User: The target is a Uma2 family endonuclease from Armatimonas sp., possibly just one domain of it: MTRTLSGVKFETFLDLSLHNETGMRLAFDRGCLEIEMSPLPTHESPNRCIELMVDWIAEVRGFEVRSLGSTTFHREAPEQGAEPDSCFYIQSVSQLPVDLAEFDQQKHIPDLVVEVDITSPSIDKDSFYARIGVPEIWRYQKSSVTILVLEAGRYVSAGSRAISGMDAHILTRLLAQGQKQLRSHWREAVRVWARGEK

The starting binder is a nanobody, numbered sequentially along its chain: QVQLQESGGGLVQAGDSLRLSCTTSGSTLSDYTMGWFRQAPGEEREFGASISWRGYTNYADSVKGRFTISRDNAKNTVYLQMNSLKAEDTAVYYCAATKSYGDRLAKFYDYWGQGTQVTVSS

In silico complex, binder last:
Amino acid sequence: MTRTLSGVKFETFLDLSLHNETGMRLAFDRGCLEIEMSPLPTHESPNRCIELMVDWIAEVRGFEVRSLGSTTFHREAPEQGAEPDSCFYIQSVSQLPVDLAEFDQQKHIPDLVVEVDITSPSIDKDSFYARIGVPEIWRYQKSSVTILVLEAGRYVSAGSRAISGMDAHILTRLLAQGQKQLRSHWREAVRVWARGEK
Amino acid sequence: QVQLQESGGGLVQAGDSLRLSCTTSGSTLSDYTMGWFRQAPGEEREFGASISWRGYTNYADSVKGRFTISRDNAKNTVYLQMNSLKAEDTAVYYCAATKSYGDRLAKFYDYWGQGTQVTVSS
Repeated sequence: MTRTLSGVKFETFLDLSLHNETGMRLAFDRGCLEIEMSPLPTHESPNRCIELMVDWIAEVRGFEVRSLGSTTFHREAPEQGAEPDSCFYIQSVSQLPVDLAEFDQQKHIPDLVVEVDITSPSIDKDSFYARIGVPEIWRYQKSSVTILVLEAGRYVSAGSRAISGMDAHILTRLLAQGQKQLRSHWREAVRVWARGEK
Repeated sequence: QVQLQESGGGLVQAGDSLRLSCTTSGSTLSDYTMGWFRQAPGEEREFGASISWRGYTNYADSVKGRFTISRDNAKNTVYLQMNSLKAEDTAVYYCAATKSYGDRLAKFYDYWGQGTQVTVSS
């Protein structure tokens, strides 16, 4: 569910995202604040499942990854901001400070952001993510994932550049398994795929 | 079509430095993640370092702090600066390219060079 408010101060958006303990996802564009409410849980959330899958793939393939969750990214002139459901540092993980008190949302741009269950956006988050240079978005909607890759200033559907061999079909299939299988069976299916088994 | 050629290998003594180069005559490398892998006799090909199309680097623990990967997209060249070389660094070094992140696994790299021998005497 999405709610949109006009005439909101940028400082109010920043303060709301700093104190956001409810799982709301916020976006801001020149006085327009969008609030996306998470549905009540009846099964594991797609975002939680995506985070598990990324961690398992990283373990199998031997690469580092960090998730900084729903970190707020924002810019001025024009004033815009967004809180993704998750953000991952994979290619760029070596650029993150050891002490996250030194994290700088202007310098440390994630390689991948995840957007879940966006049904009627009034703010174009994709234009904002393109502005700050996020190279890849995974968008989960209606039980399906789209993978969007930044090319020449705009996002296009493509195979993942963040996770080699991943595409929207595979990602959607593996996520569906996570909703219907025992955790151990699902984890093994993801790990088998990550090793390159067919 | 990407054709990769390594150069700069040779015989050096432990503690020395050596710089490897990888060039292409085919396509521009600016859209590719570039990696350096190595293979000692009787061993599997091992990840050394990678540099993404965004310029981010990754290193195997065995070389971190001693090796530096870099790229010069204007020259279609990727470099591996190898400092404080050890006998266990002796291997054939391969340059590789892929349009994805280019994980540490060789099977995810699409294009490979012929290799250049690096020998470190102790």

How does it sit on the target?

Model: Mainly through CDR2 and CDR3. In CDR2, R54 forms a salt bridge with target D111, W53 rests against target R161, and S52 and Y56 lie by target Q91. In CDR3, S100 and Y101 meet the target loop spanning R161 to S164, D103 pairs with target R61, and F108 leans on target R61 and S164. CDR1 adds a backbone hydrogen bond from D31 to target R161.

These structures, and every effect on binding that follows, are computed rather than measured.

User: The first step changes the binder's CDR2 with Y56R. Is that predicted to improve on the starting design?

Model: No, it is a predicted step backward. Y56 lies against target Q91, S92 and Q95, while the arginine variant has no reliable placement. A long, charged side chain may suit this uncharged polar patch less well than a ring does. The starting design remains the current lead.

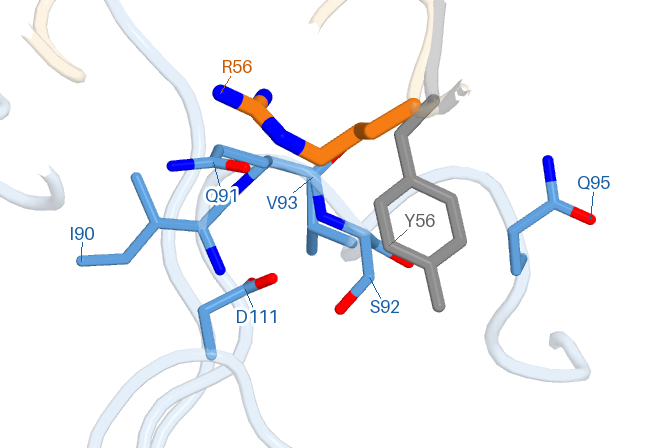
Y56R laid onto the earlier pose near target Q91, S92 and Q95, with the old side chain gray, the new one orange and target residues blue. Each close-up shows one of several predicted models, with close polar atoms joined by dashes; the description keeps to bonds found in a majority of the models.

User: After Y101N and D103L in CDR3, does the binder hold the target more or less tightly?

Model: Less tightly, by prediction, so neither is kept. Y101 touches target F63, I90, Q91 and A162, and D103 forms a salt bridge with target R61. The variant's position is uncertain. Leucine cannot pair with arginine, which is a plausible cost, but this step cannot separate the two changes.

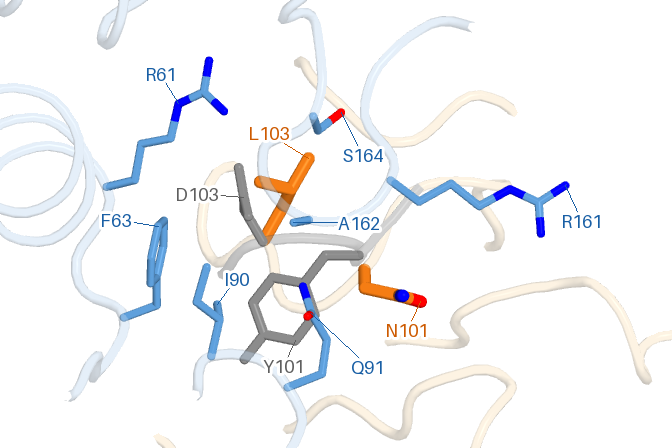
Y101N and D103L near target R61, F63, I90 and Q91.

User: Would S100A together with Y101N hurt binding?

Model: No, the pair is predicted to help, and it becomes the current lead. A100 still sits against target R161 and S164, without the serine's hydrogen bond. N101 gives up the ring's contact with target F63 and I90, keeps the backbone bond to target R161, and adds hydrogen bonds to target A162 and S164.

Smaller side chains may let CDR3 settle along this loop, though neither change earns the credit alone. Since Y101N also appears in the previous step, the difference lies in having S100A, keeping D103, or both.

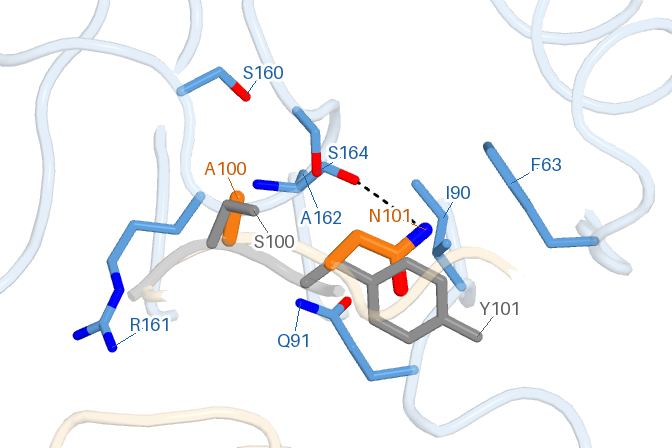
S100A and Y101N near target F63, R161, A162 and S164.

User: Are W53Y in CDR2 and D103W in CDR3 together a gain or a loss?

Model: A large predicted loss. In the current lead, W53 contacts target P135 and R161, while D103 pairs with target R61 and touches target F63. The variant finds no convincing arrangement. Again a predicted loss accompanies removal of the D103 charge, but the smaller ring at 53 could contribute too.

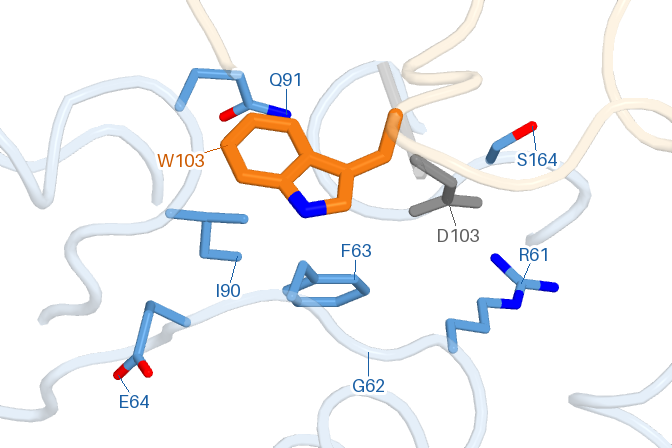
D103W near target R61, F63 and E64.

User: Does Y32G in CDR1 retain, exceed or fall short of the current lead's binding?

Model: It is predicted to fall far short. Y32 only grazes target R161, so its contacts do not explain why the model can no longer place the binder with confidence. Perhaps the ring supports the binder's own loops, which flexible glycine could not do.

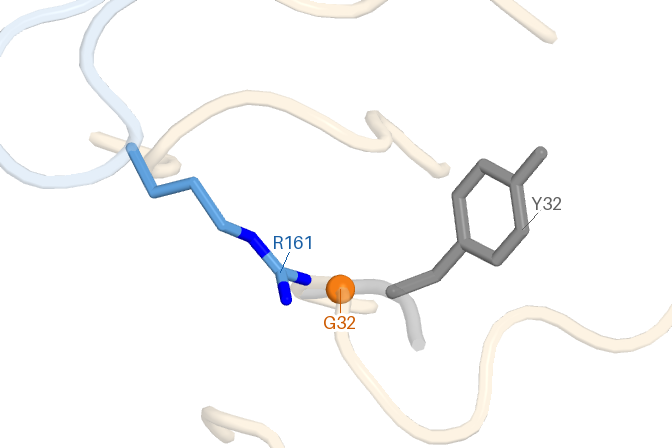
Y32G laid onto the earlier pose near target R161.

User: Is S52H with R54K, both in CDR2, an improvement?

Model: No, the prediction is much worse, with no dependable pose. S52 just brushes target Q91, while R54 pairs with target D111 and lies against target P135. Lysine keeps the charge but lacks arginine's flat, branched hydrogen-bonding group, and histidine may crowd the serine's spot. Either could be responsible.

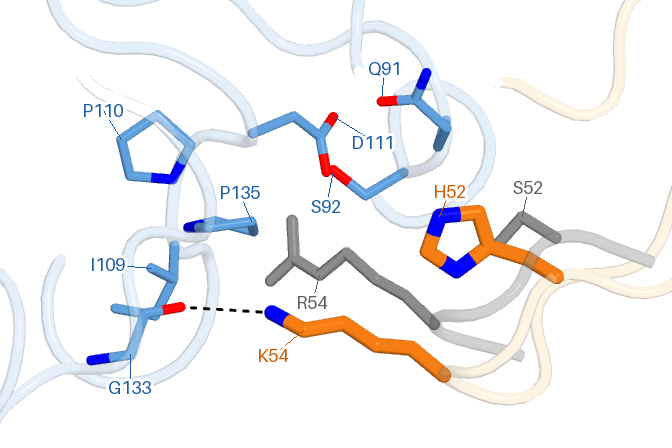
S52H and R54K near target Q91, D111 and P135.

User: With W53S and A100D, is binding stronger or weaker?

Model: Much weaker, as modelled, and the binder's placement becomes unclear. Serine removes the broad ring that meets target P135 and R161. Aspartate puts a charge where alanine fits against target R161 and S164. A nearby arginine evidently does not guarantee that an added acid helps, although the loss of W53 could mask any benefit.

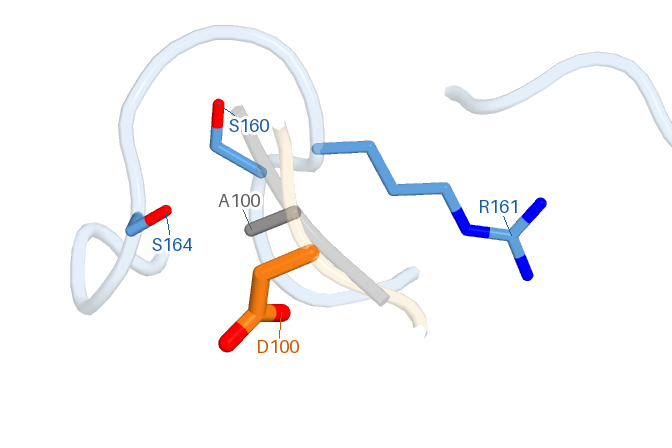
A100D near target S160, R161 and S164.

User: Would Y32D and R54D do any harm?

Model: Yes, they are predicted to hurt badly, leaving no trustworthy pose. R54D turns the salt-bridge partner of target D111 into a like charge that should repel it. Y32D removes the ring that skims target R161, and losing that ring is already costly in the Y32G prediction, so both changes are suspect.

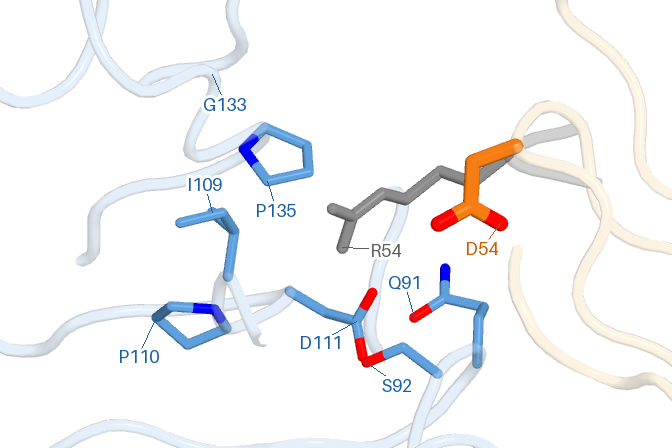
R54D laid onto the earlier pose near target D111, P110 and P135.

User: Is F108L in CDR3 a gain or a loss?

Model: A predicted loss. F108 lies against target R61, and with leucine the complex is no longer well defined. Leucine is also hydrophobic, so the missing feature may be the flat aromatic face, which can pack well against arginine.

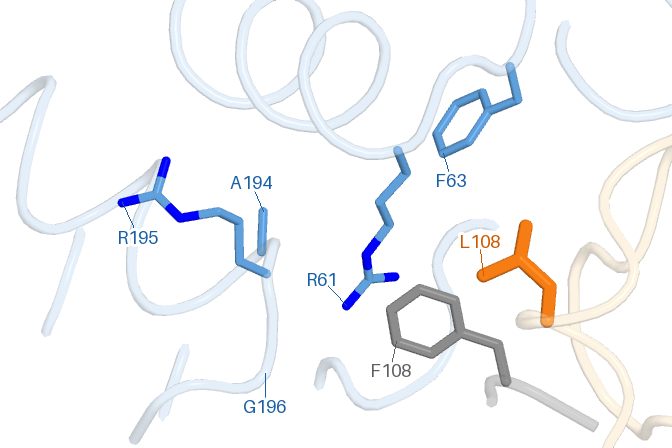
F108L near target R61, F63 and R195.

User: How does T57V in CDR2 with F108Y compare with the current lead?

Model: It falls short in the prediction and has no settled pose. T57 makes only glancing contact with target S94, and valine removes its hydroxyl. Tyrosine keeps the ring that meets target R61 but adds a hydroxyl. Either small difference could matter, and the contacts do not reveal which.

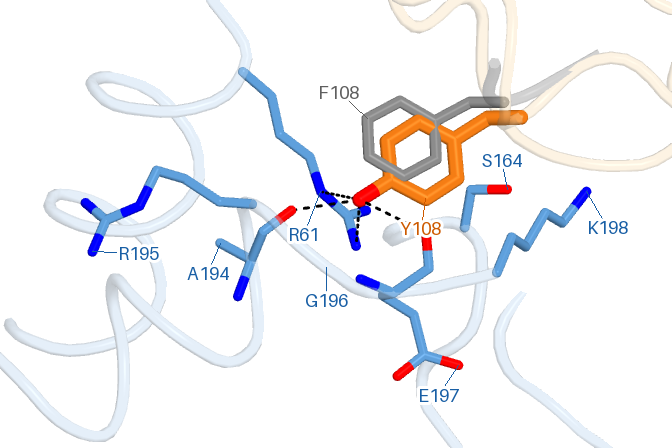
F108Y near target R61, S164 and R195.

User: Is Y56H in CDR2 an improvement on the current lead?

Model: Yes, a large predicted improvement, and it becomes the current lead. Where tyrosine meets target Q91, S92 and Q95, histidine meets target Q91, V93 and S94, and hydrogen-bonds to that serine.

Its neighbors adjust too. S52 gains a hydrogen bond to the backbone of target Q91, and W53 and R54 now press against that residue. In exchange, R54 leaves target P135, while N101 loses its contact with target Q91 and its bond to target A162. A compact polar ring probably lets CDR2 nestle against this stretch in a way that the longer tyrosine and arginine do not.

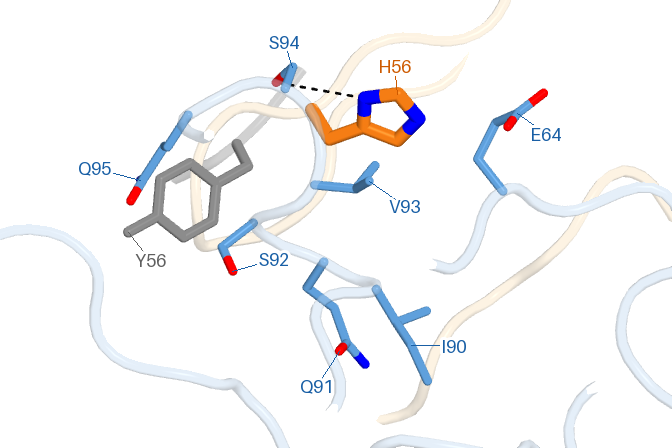
Y56H near target Q91, S92, V93, S94 and Q95.

User: After R54T, does the binder hold on more or less tightly?

Model: Far less tightly, the model predicts, with no clear placement. R54 now forms the salt bridge with target D111, hydrogen-bonds to the backbone of target I109 and P110, and lies along target Q91 and S92. Its own backbone bonds to target Q95. Threonine is presumably too short to reach those side-chain partners, and it carries no charge. This step isolates position 54, supporting the earlier suspicion that arginine matters there.

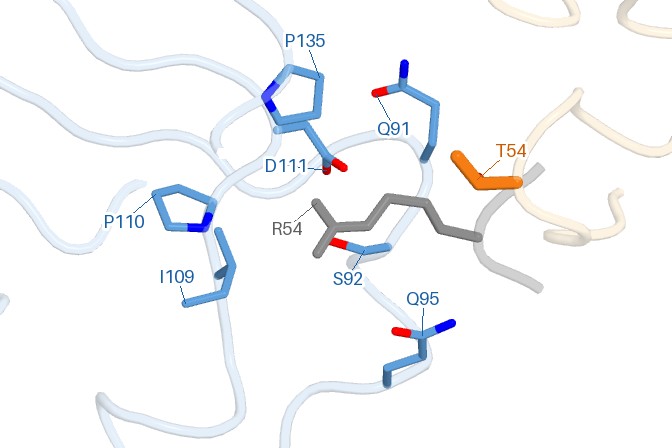
R54T near target Q91, I109, P110 and D111.

User: Would F108Q weaken binding?

Model: Yes, severely, according to the prediction. F108 rests on target R61 and S164, and the glutamine variant cannot be positioned reliably. A flexible polar side chain offers neither an aromatic face nor much hydrophobic surface. Taken with leucine and tyrosine, this suggests that an unadorned aromatic ring suits the spot.

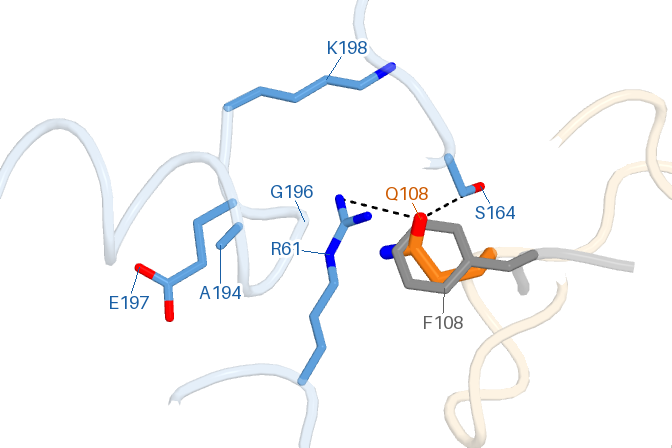
F108Q near target R61, S164 and A194.

User: Is N101S in CDR3 a gain or a loss?

Model: Neither, as it is predicted to be a wash, so N101 stays. Both residues use their backbone to bond with target R161 and S164. Serine adds further hydrogen bonds to target S164, but A100 loses contact with target R161 and D103 packs less against target R61. These effects may cancel, and the shared backbone bonds seem to matter more than which small polar side chain is present.

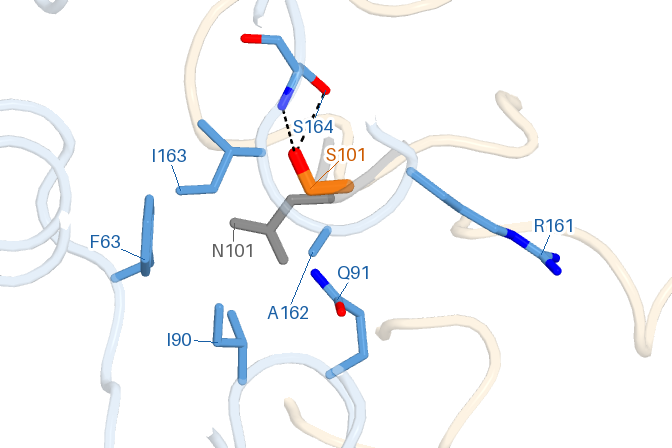
N101S near target R161, A162 and S164.

User: Do G102D and Y109M, both in CDR3, retain, exceed or fall short of the current lead's binding?

Model: They fall well short in the prediction, and the pose is uncertain. The backbone of G102 hydrogen-bonds to target S164, and an aspartate might crowd that approach or restrict the loop's shape. Y109 has no consistent contact with the target, so any effect of methionine is probably indirect. The two cannot be disentangled here.

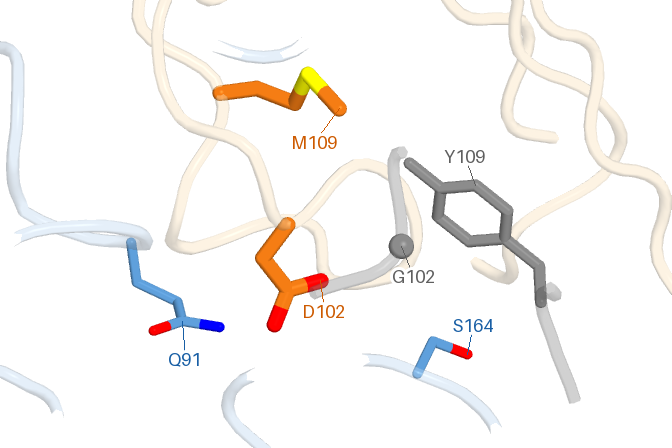
G102D and Y109M, with target Q91 and S164.

User: Is H56W in CDR2 with K99E in CDR3 an improvement?

Model: No, it is a big predicted setback, without a credible pose. Tryptophan is much bulkier than the histidine that bonds to target S94. K99 bonds to target R161 through its backbone, which glutamate could also do, but reversing the charge might disturb the loop. Neither change can be blamed alone.

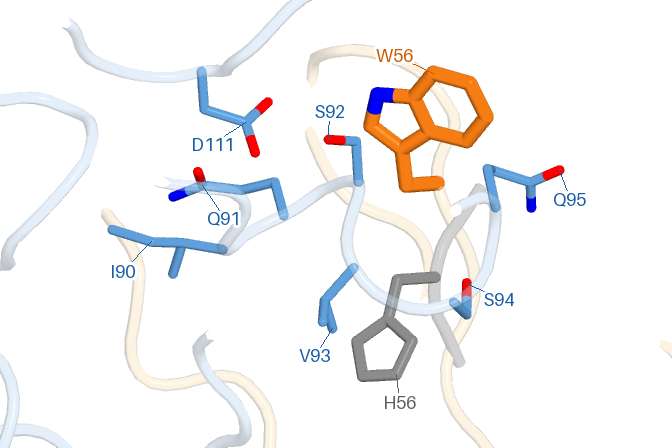
H56W near target Q91, V93, S94 and Q95.

User: Which design comes out best overall?

Model: The one carrying Y56H, S100A and Y101N. Its predicted binding is far better than the starting design's, though the modelled interface is only moderately confident.

Its sequence is: QVQLQESGGGLVQAGDSLRLSCTTSGSTLSDYTMGWFRQAPGEEREFGASISWRGHTNYADSVKGRFTISRDNAKNTVYLQMNSLKAEDTAVYYCAATKANGDRLAKFYDYWGQGTQVTVSS

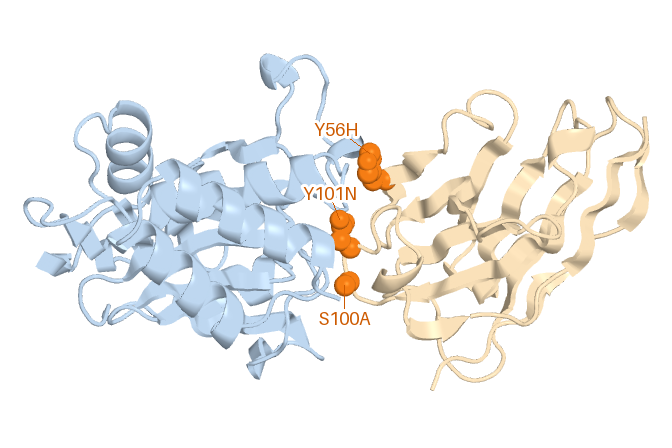
The whole final complex, with the target pale blue, the binder pale orange and the side chains that differ from the start as orange spheres.

User: What does this target want from a binder?

Model: In CDR2, the predictions favor arginine at 54, reaching target D111 and the neighboring backbone, and a compact histidine at 56, against target Q91, V93 and S94.

In CDR3, they favor small residues along the target loop from R161 to S164: alanine at 100, asparagine or serine at 101, and glycine at 102, with backbone hydrogen bonds apparently doing much of the work. Target R61 is best met by phenylalanine at 108 and aspartate at 103. Y32 is worth keeping despite its slight contact. The case for A100, G102 and D103, as for S52 and W53, rests only on paired changes.

The predictions argue against shortening or reversing the charge of R54, putting a long or bulky side chain at 56, replacing the ring of F108, or stripping the side chain from Y32.